Engineer: The target is a DUF2789 domain-containing protein from Pseudomonadota: METTGYHTLNDLFAQLGLSSEDAAIHEFLITHYLHRHEKLSSASFWSEGQRDFLRSAIEEDSDWCVAVDELDTLLRH

The starting nanobody, numbered sequentially along its chain, is: QVQLQESGGGLVQAGGSLRLSCTTSGFVPILYAVSWFRQAPGEEREFVGAIRGHDGRTDYADSVKGRFTISRDNAKNTFYLQMNSLKTEDTAVYYCAKGRGVYLSSSRELYDYWGQGTQVTVSS

Predicted structure:
């Protein structure tokens, strides 16, 4: 039973309007990265709506926090 | 569809070694943690250790630290549990499991797919 109260990375990609299958997520991670000082929510490759969602998810201590942290980690390779 | 299949279990004398394999399909391993749990008769599943897909970082239960090592072979979609210095207390069915994400966790609730298990029996 998956009732932990937080969203997956796949859920996050769907919420951002992106293809959310593992292969699509992997391809996104190959083609995008965050520089050492770059904030996740301010990266240039997001649309304005995507940035707004990410900023809100970070600031509001939401059920998205695990997925957002995973995305940040994976993009800083 | 996500599948995990354990193999390599068997009978081994105390002090001996055994390597378990977990062959996986249906997910992209760098996006997830893979863990090993074990269950002795009449007990709940107990965390053994886990490996983080994207960088290979590991974590282990205190009872197995220094004796057990988790590794992976990305070319074969296979994860391994190397068990050394085995004790009779290590007797259990061993399971591998896929995490819901990349975080290393000892909580079985954060693992959404499980293998069928492989029996390890350590005789004195």
């Amino acid at each position: 039973m998956e009732t932990t109260g937080y969203h997956t990375l796949n859920d996050l990609f769907a919420q951002l309007g992106l293809s959310s299958e593992d292969a699509a997520i992997h391809e996104f991670l190959i083609t995008h990265y965050l520089h050492r000082h770059e904030k996740l929510s301010s990266a240039s490759f997001w649309s304005e709506g995507q940035r707004d969602f990410l900023r809100s998810a970070i600031e509001e201590d939401s059920d998205w926090c695990v997925a957002v942290d995973e995305l940040d980690t994976l993009l800083r390779h | 569809q996500v599948q995990l299949q354990e193999s390599g279990g068997g009978l081994v004398q105390a002090g001996g070694s055994l390597r378990l394999s977990c062959t996986t399909s249906g997910f992209v391993p760098i996006l997830y943690a893979v863990s090993w749990f074990r269950q002795a008769p009449g007990e709940e599943r107990e965390f053994v250790g886990a490996i983080r897909g994207h960088d290979g970082r590991t974590d282990y239960a205190d009872s197995v630290k220094g004796r057990f090592t988790i590794s992976r072979d990305n070319a074969k979609n296979t994860f391994y549990l190397q068990m050394n210095s085995l004790k009779t207390e290590d007797t259990a069915v061993y399971y591998c499991a896929k995490g819901r994400g990349v975080y290393l966790s000892s909580s079985r609730e954060l693992y959404d797919y499980w293998g069928q298990g492989t029996q390890v029996t350590v005789s004195s």

Analyst: Every structure and outcome here comes from a structure prediction model, with no binding measurements behind it.

Engineer: Does p.Arg100Phe, in CDR3, hurt the nanobody's binding?

Analyst: Yes, it is predicted to hurt badly. Arg100 only grazes the target's Tyr6 and Thr8, yet with phenylalanine there the binder cannot be placed reliably. Such light contacts don't explain so large a loss. The starting design remains the current lead.

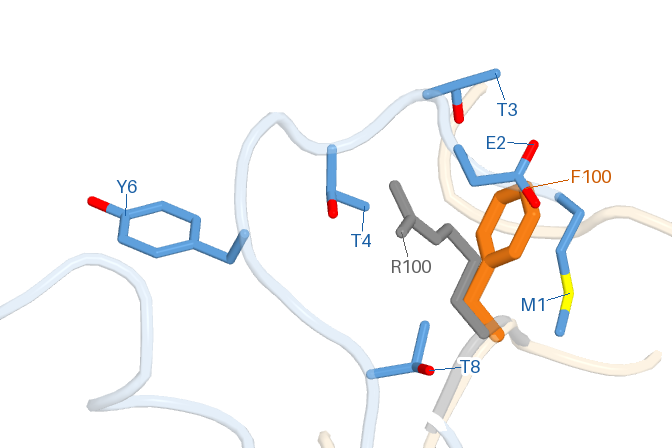
The p.Arg100Phe swap, with the old side chain in gray, the new one in orange, and target residues including Thr3, Tyr6 and Thr8 in blue. Dashes in these pictures mark polar contacts in a single prediction; some don't hold up in repeat predictions, and the text doesn't count them.

Engineer: Say whether p.Phe27Asn, in CDR1, raises binding.

Analyst: It doesn't; it sharply lowers predicted binding. Phe27 just brushes the target's Asp22, and the asparagine variant has no dependable placement. The hydrophobic ring may support the CDR1 loop itself, which a small polar side chain would do poorly.

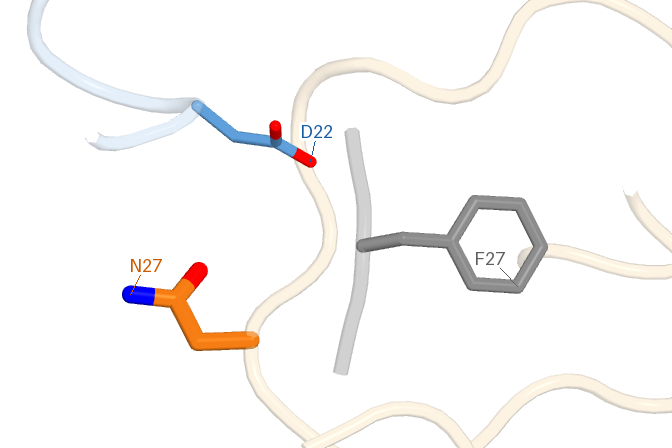
The p.Phe27Asn variant laid onto the earlier design's pose, beside target Asp22.

Engineer: Weaker or stronger: the binder with p.Leu110Glu, in CDR3?

Analyst: Stronger, in the prediction. Leucine rests against the target's Tyr6, whereas glutamate lies against target Glu2 and Thr3, hydrogen bonding to both the backbone and side chain of Thr3. The binder's Tyr103 also gains contact with target Met1. These gains apparently outweigh the like charge of Glu2 nearby. This becomes the current lead.

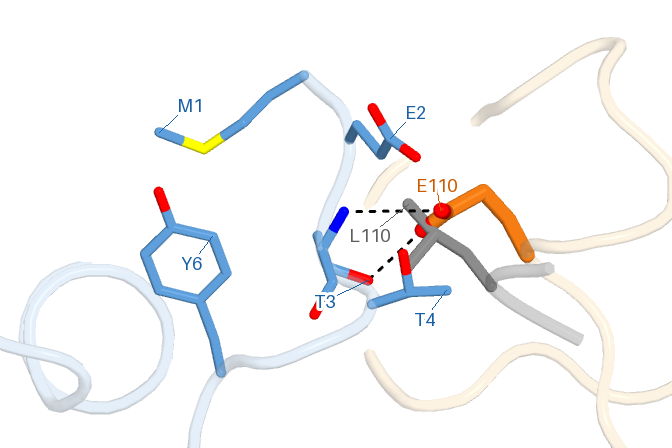
The p.Leu110Glu swap, with target Met1, Glu2, Thr3, Thr4 and Tyr6.

Engineer: After p.Arg100Lys, does that lead bind the target more or less avidly?

Analyst: Less avidly, the model suggests. In the current lead, Arg100 hydrogen bonds to the backbone and side chain of target Thr3 and sits against Thr4. Lysine scarcely reaches either, and the backbone hydrogen bond between binder Val28 and target Asp22 is lost too. Positive charge alone seems insufficient without arginine's longer reach and branched hydrogen-bonding tip.

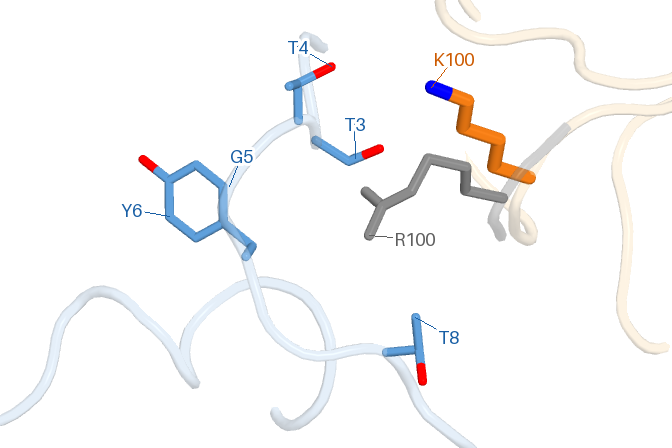
The p.Arg100Lys swap, with target residues including Thr3, Thr4 and Tyr6.

Engineer: Would p.Arg100Thr be a step backward for this binder?

Analyst: Yes, predicted binding worsens. Threonine keeps only a faint contact with target Thr3, giving up the hydrogen bonds there and the packing against Thr4. Its hydroxyl can form hydrogen bonds, but probably sits on too short a side chain. Arg100 stays.

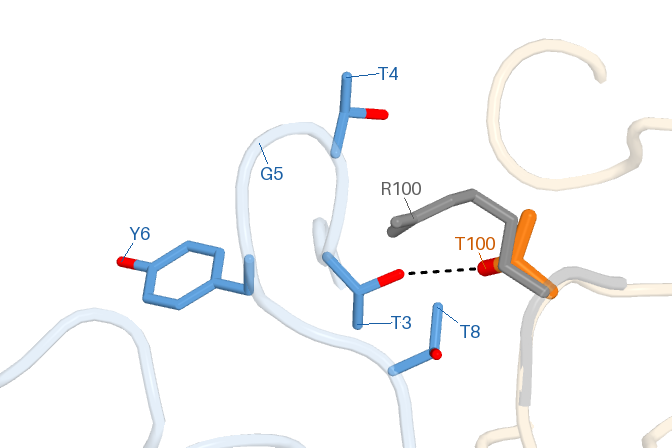
The p.Arg100Thr swap, near target Thr3, Thr4 and Tyr6.

Engineer: Does p.Ile30Trp, in CDR1, hurt binding?

Analyst: No, it is predicted to help. The binder's isoleucine meets only His26 of the target. Tryptophan keeps that contact and extends to the target's Leu29, Ile30 and Leu74, all in helices. Its broad ring seems to cover a hydrophobic patch that the smaller residue leaves open. Trp30 joins Glu110 in the current lead.

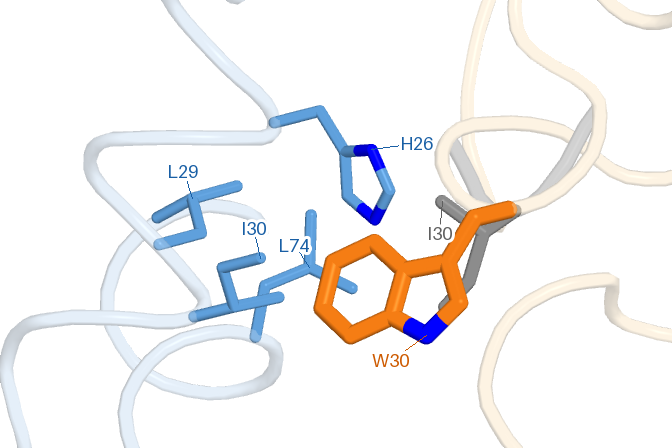
The binder's p.Ile30Trp swap, with target His26, Leu29, Ile30 and Leu74.

Engineer: Say whether p.Val28Thr, in the same loop, raises binding.

Analyst: It doesn't; computed binding falls. Threonine is shaped much like valine and retains the backbone hydrogen bond to target Asp22 and the packing against Asp22 and His26. Elsewhere, binder Glu110 loses its packing against target Thr3. The local contacts don't explain the drop, though partly burying a hydroxyl in place of a methyl could be costly.

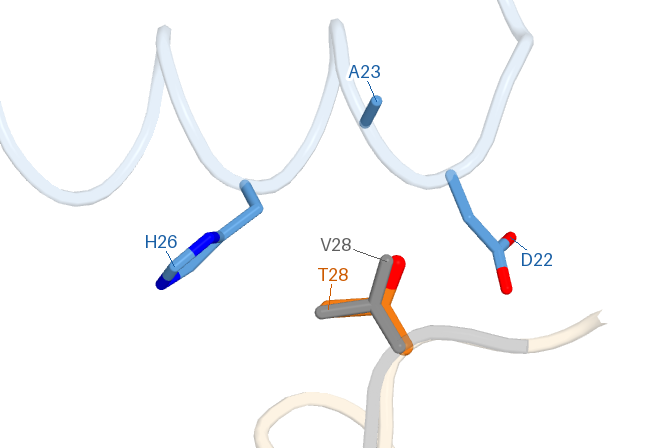
The p.Val28Thr swap, with target Asp22, Ala23 and His26.

Engineer: Weaker or stronger: the binder with p.Trp30Gln?

Analyst: Weaker, as modelled. Glutamine still meets target His26 but lets go of the target's Leu29, Ile30 and Leu74, and binder Val28 loses its backbone hydrogen bond to target Asp22. A slim, polar amide is probably a poor cover for that hydrophobic surface.

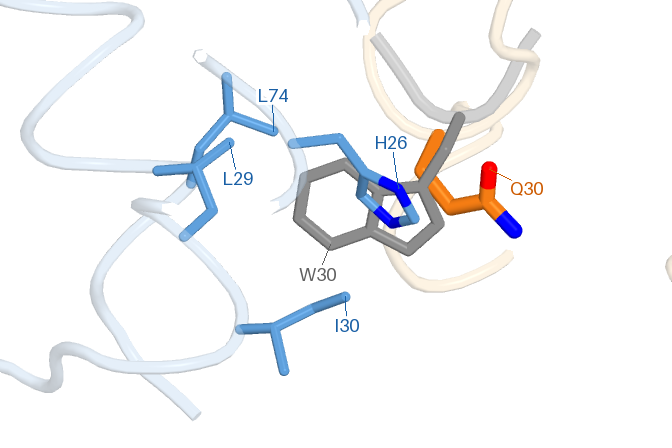
The p.Trp30Gln swap, beside target His26, Leu29, Ile30 and Leu74.

Engineer: After p.Tyr32Trp, in CDR1, does the binder hold the target more or less avidly?

Analyst: Far less avidly, by the prediction. Tyr32 lies against target Asp22 and hydrogen bonds to it, while the tryptophan variant yields no trustworthy complex. An aromatic ring alone seems not to be enough. The site may need tyrosine's size and the position of its hydroxyl.

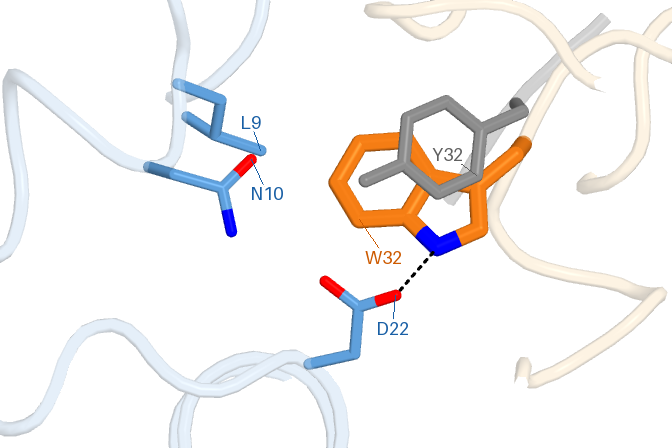
The p.Tyr32Trp swap, with target Leu9, Asn10 and Asp22.

Engineer: Would p.Trp30Pro be a step backward?

Analyst: Yes, modelled binding worsens. Like glutamine, proline keeps only target His26 among tryptophan's partners, and the backbone hydrogen bond from binder Val28 to target Asp22 again disappears. Proline is probably too compact to span the patch, and may also constrain the loop.

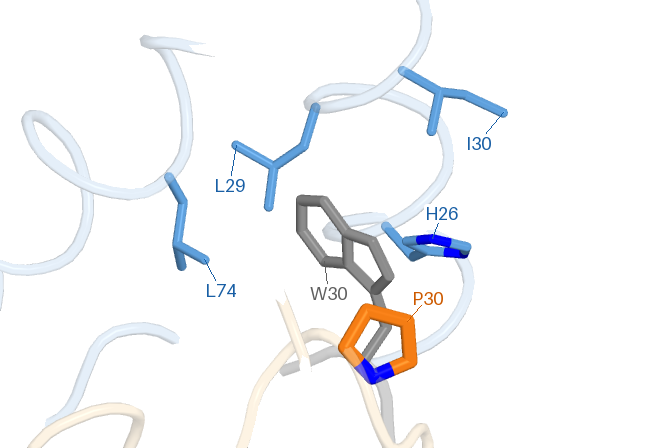
The p.Trp30Pro swap, with target His26, Leu29, Ile30 and Leu74.

Engineer: Does p.Asp55Glu, in CDR2, hurt binding?

Analyst: Yes, the predicted harm is large. Neither aspartate nor glutamate makes a consistent contact with the target, so the contacts offer no explanation. The charge is the same, and an effect of the extra length on the loop's shape is only a guess.

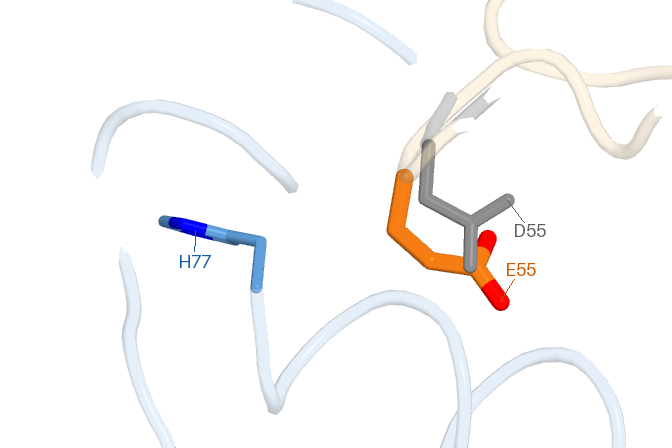
The p.Asp55Glu swap, shown with target His77.

Engineer: Say whether p.Trp30Arg raises binding.

Analyst: It doesn't; it lowers predicted binding steeply. Tryptophan spans the target's His26, Leu29, Ile30 and Leu74, but with arginine the model cannot settle on a bound arrangement. Arginine is large too, so the likely trouble is a flexible, charged side chain facing a mostly nonpolar patch. Trp30 stays.

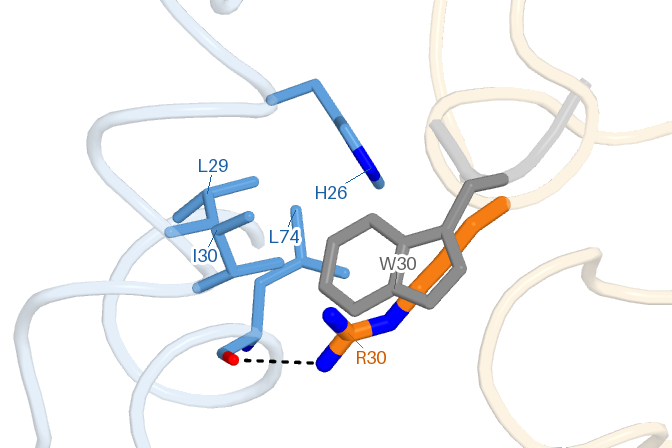
The p.Trp30Arg swap, near target His26, Leu29, Ile30 and Leu74.

Engineer: Weaker or stronger: the binder with p.Val102Ile, in CDR3?

Analyst: Stronger, according to the model. Isoleucine preserves valine's backbone hydrogen bond and packing with target Glu70, and also reaches Thr73 and Leu74, a helical turn along. The extra carbon seems to fill available space without disturbing the backbone. The current lead now carries Trp30, Ile102 and Glu110.

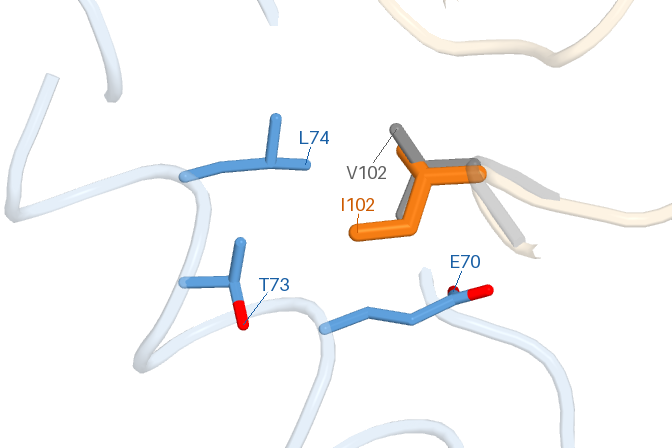
The p.Val102Ile swap, with target Glu70, Thr73 and Leu74.

Engineer: After p.Phe27Met, does the binder bind more or less avidly?

Analyst: Apparently neither; predicted binding looks about the same. Methionine, like phenylalanine, only skims target Asp22. Set beside the asparagine trial, this suggests that the position needs a sizeable hydrophobic side chain, which need not be aromatic. The current lead keeps Phe27.

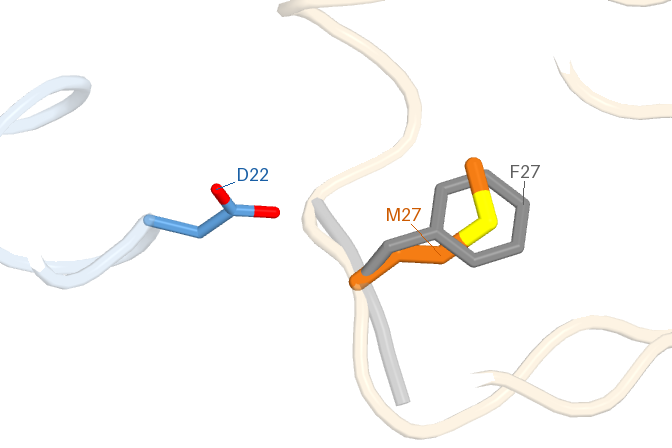
The p.Phe27Met swap, beside target Asp22.

Engineer: Would p.Glu110Lys be a step backward for this binder?

Analyst: Yes, binding is expected to worsen. Lysine replaces the like-charge pairing with a salt bridge to target Glu2, but gives up the hydrogen bonds to Thr3 and the packing against both residues. Binder Tyr103 also loses contact with target Thr3. As the comparison with leucine suggests, engaging Thr3 seems to matter more than the charge facing Glu2.

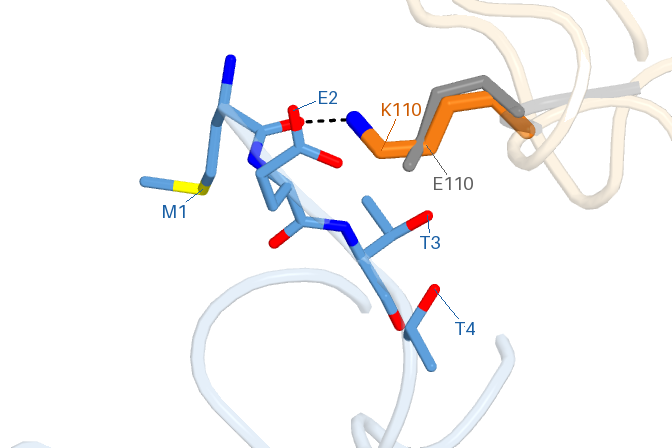
The p.Glu110Lys swap, with target Met1, Glu2, Thr3 and Thr4.

Engineer: Does p.Tyr103Ile, in CDR3, hurt binding?

Analyst: Yes, it hurts in the prediction. Tyr103 nestles against target Thr3, Val66 and Glu70 and hydrogen bonds to Asp69, whereas isoleucine merely brushes Val66 and Glu70. Binder Arg100 gains a hydrogen bond to the backbone of target Tyr6, but binder Trp30 and Glu110 lose contact with target His77 and Glu2, respectively. Tyrosine's ring and hydroxyl appear to bridge the target's N-terminal loop and a helix in a way isoleucine cannot.

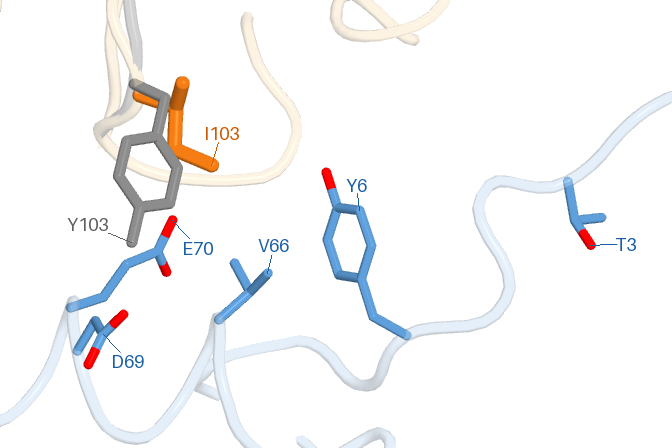
The p.Tyr103Ile swap, with target Thr3, Tyr6, Val66, Asp69 and Glu70.

Engineer: Say whether p.Gly101Arg, also in CDR3, raises binding.

Analyst: It doesn't; computed binding is roughly flat. Glycine hardly meets target Glu70. Arginine forms a salt bridge with it, lies against target Thr3, Val66 and Glu70, and hydrogen bonds to the Thr3 side chain and the backbones of Thr3, Tyr6 and His7. Binder Leu31 and His54 gain contact with target His26 and His77, respectively, and binder Tyr103 hydrogen bonds to the backbone of target Val66.

Against that, the binder loses Val28's backbone hydrogen bond to target Asp22, Ile102's contact with target Thr73 and Tyr103's with target Thr3. Those losses, and perhaps the cost of ordering a long side chain, may cancel the gains. Gly101 stays.

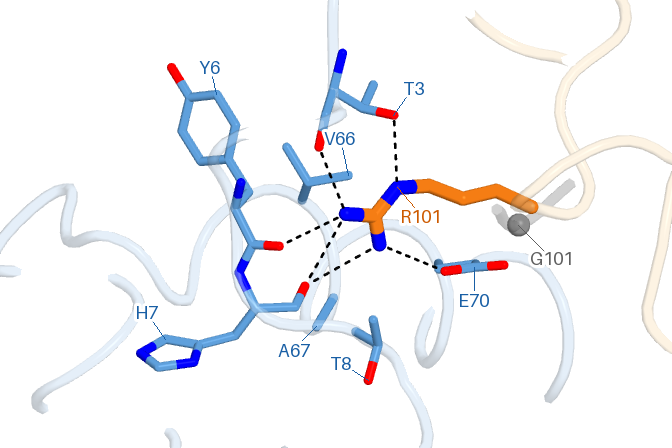
The p.Gly101Arg swap, with target residues including Thr3, Tyr6, His7, Val66 and Glu70.

Engineer: Weaker or stronger: the binder with p.Tyr32Asp?

Analyst: Much weaker, the model indicates. Without tyrosine's hydrogen bond and packing at target Asp22, no reliable complex emerges. Aspartate could repel Asp22, but uncharged tryptophan also fares very poorly, so losing tyrosine's particular fit is the likelier common cause.

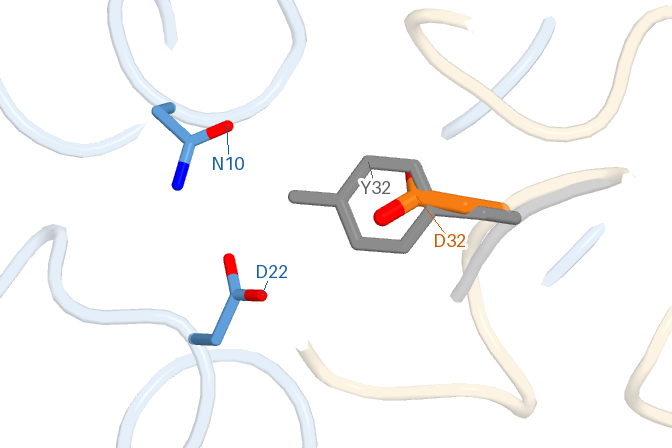
The p.Tyr32Asp variant laid onto the earlier design's pose, with target Asn10 and Asp22.

Engineer: Which design comes out best overall?

Analyst: The one with p.Ile30Trp/p.Val102Ile/p.Leu110Glu, which has a confidently modelled interface and is predicted to bind far better than the start: QVQLQESGGGLVQAGGSLRLSCTTSGFVPWLYAVSWFRQAPGEEREFVGAIRGHDGRTDYADSVKGRFTISRDNAKNTFYLQMNSLKTEDTAVYYCAKGRGIYLSSSREEYDYWGQGTQVTVSS

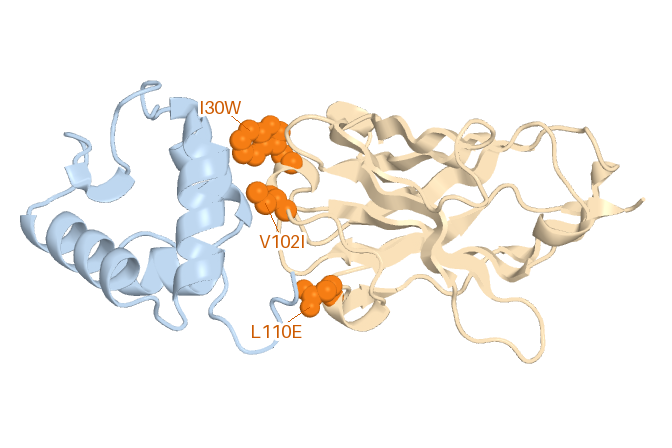
The whole final complex, with the target in pale blue, the binder in pale orange and the side chains that differ from the start as orange spheres.

Engineer: What does this target want from a binder?

Analyst: The predictions favor hydrophobic coverage of its helices and hydrogen bonds to its N-terminal loop. In CDR1, that means a broad aromatic Trp30 over target His26, Leu29, Ile30, Leu74 and His77, with nonpolar Val28 and Leu31 and hydrogen-bonding Tyr32 around target Asp22. In CDR2, His54 rests against target Leu74. In CDR3, they favor branched, hydrophobic Ile102 against target Glu70, Thr73 and Leu74, Tyr103 reaching target Asp69, and Arg100 and Glu110 as hydrogen-bonding partners for target Thr3.

They disfavor compact or strongly polar replacements for binder Trp30, polar ones at positions 27 and 28, and every replacement tried for Tyr32, Arg100 and Tyr103. Residues with little or no target contact, such as binder Phe27 and Asp55, are not automatically free to change. Nor do the predictions reward a new salt bridge when it costs existing hydrogen bonds and packing.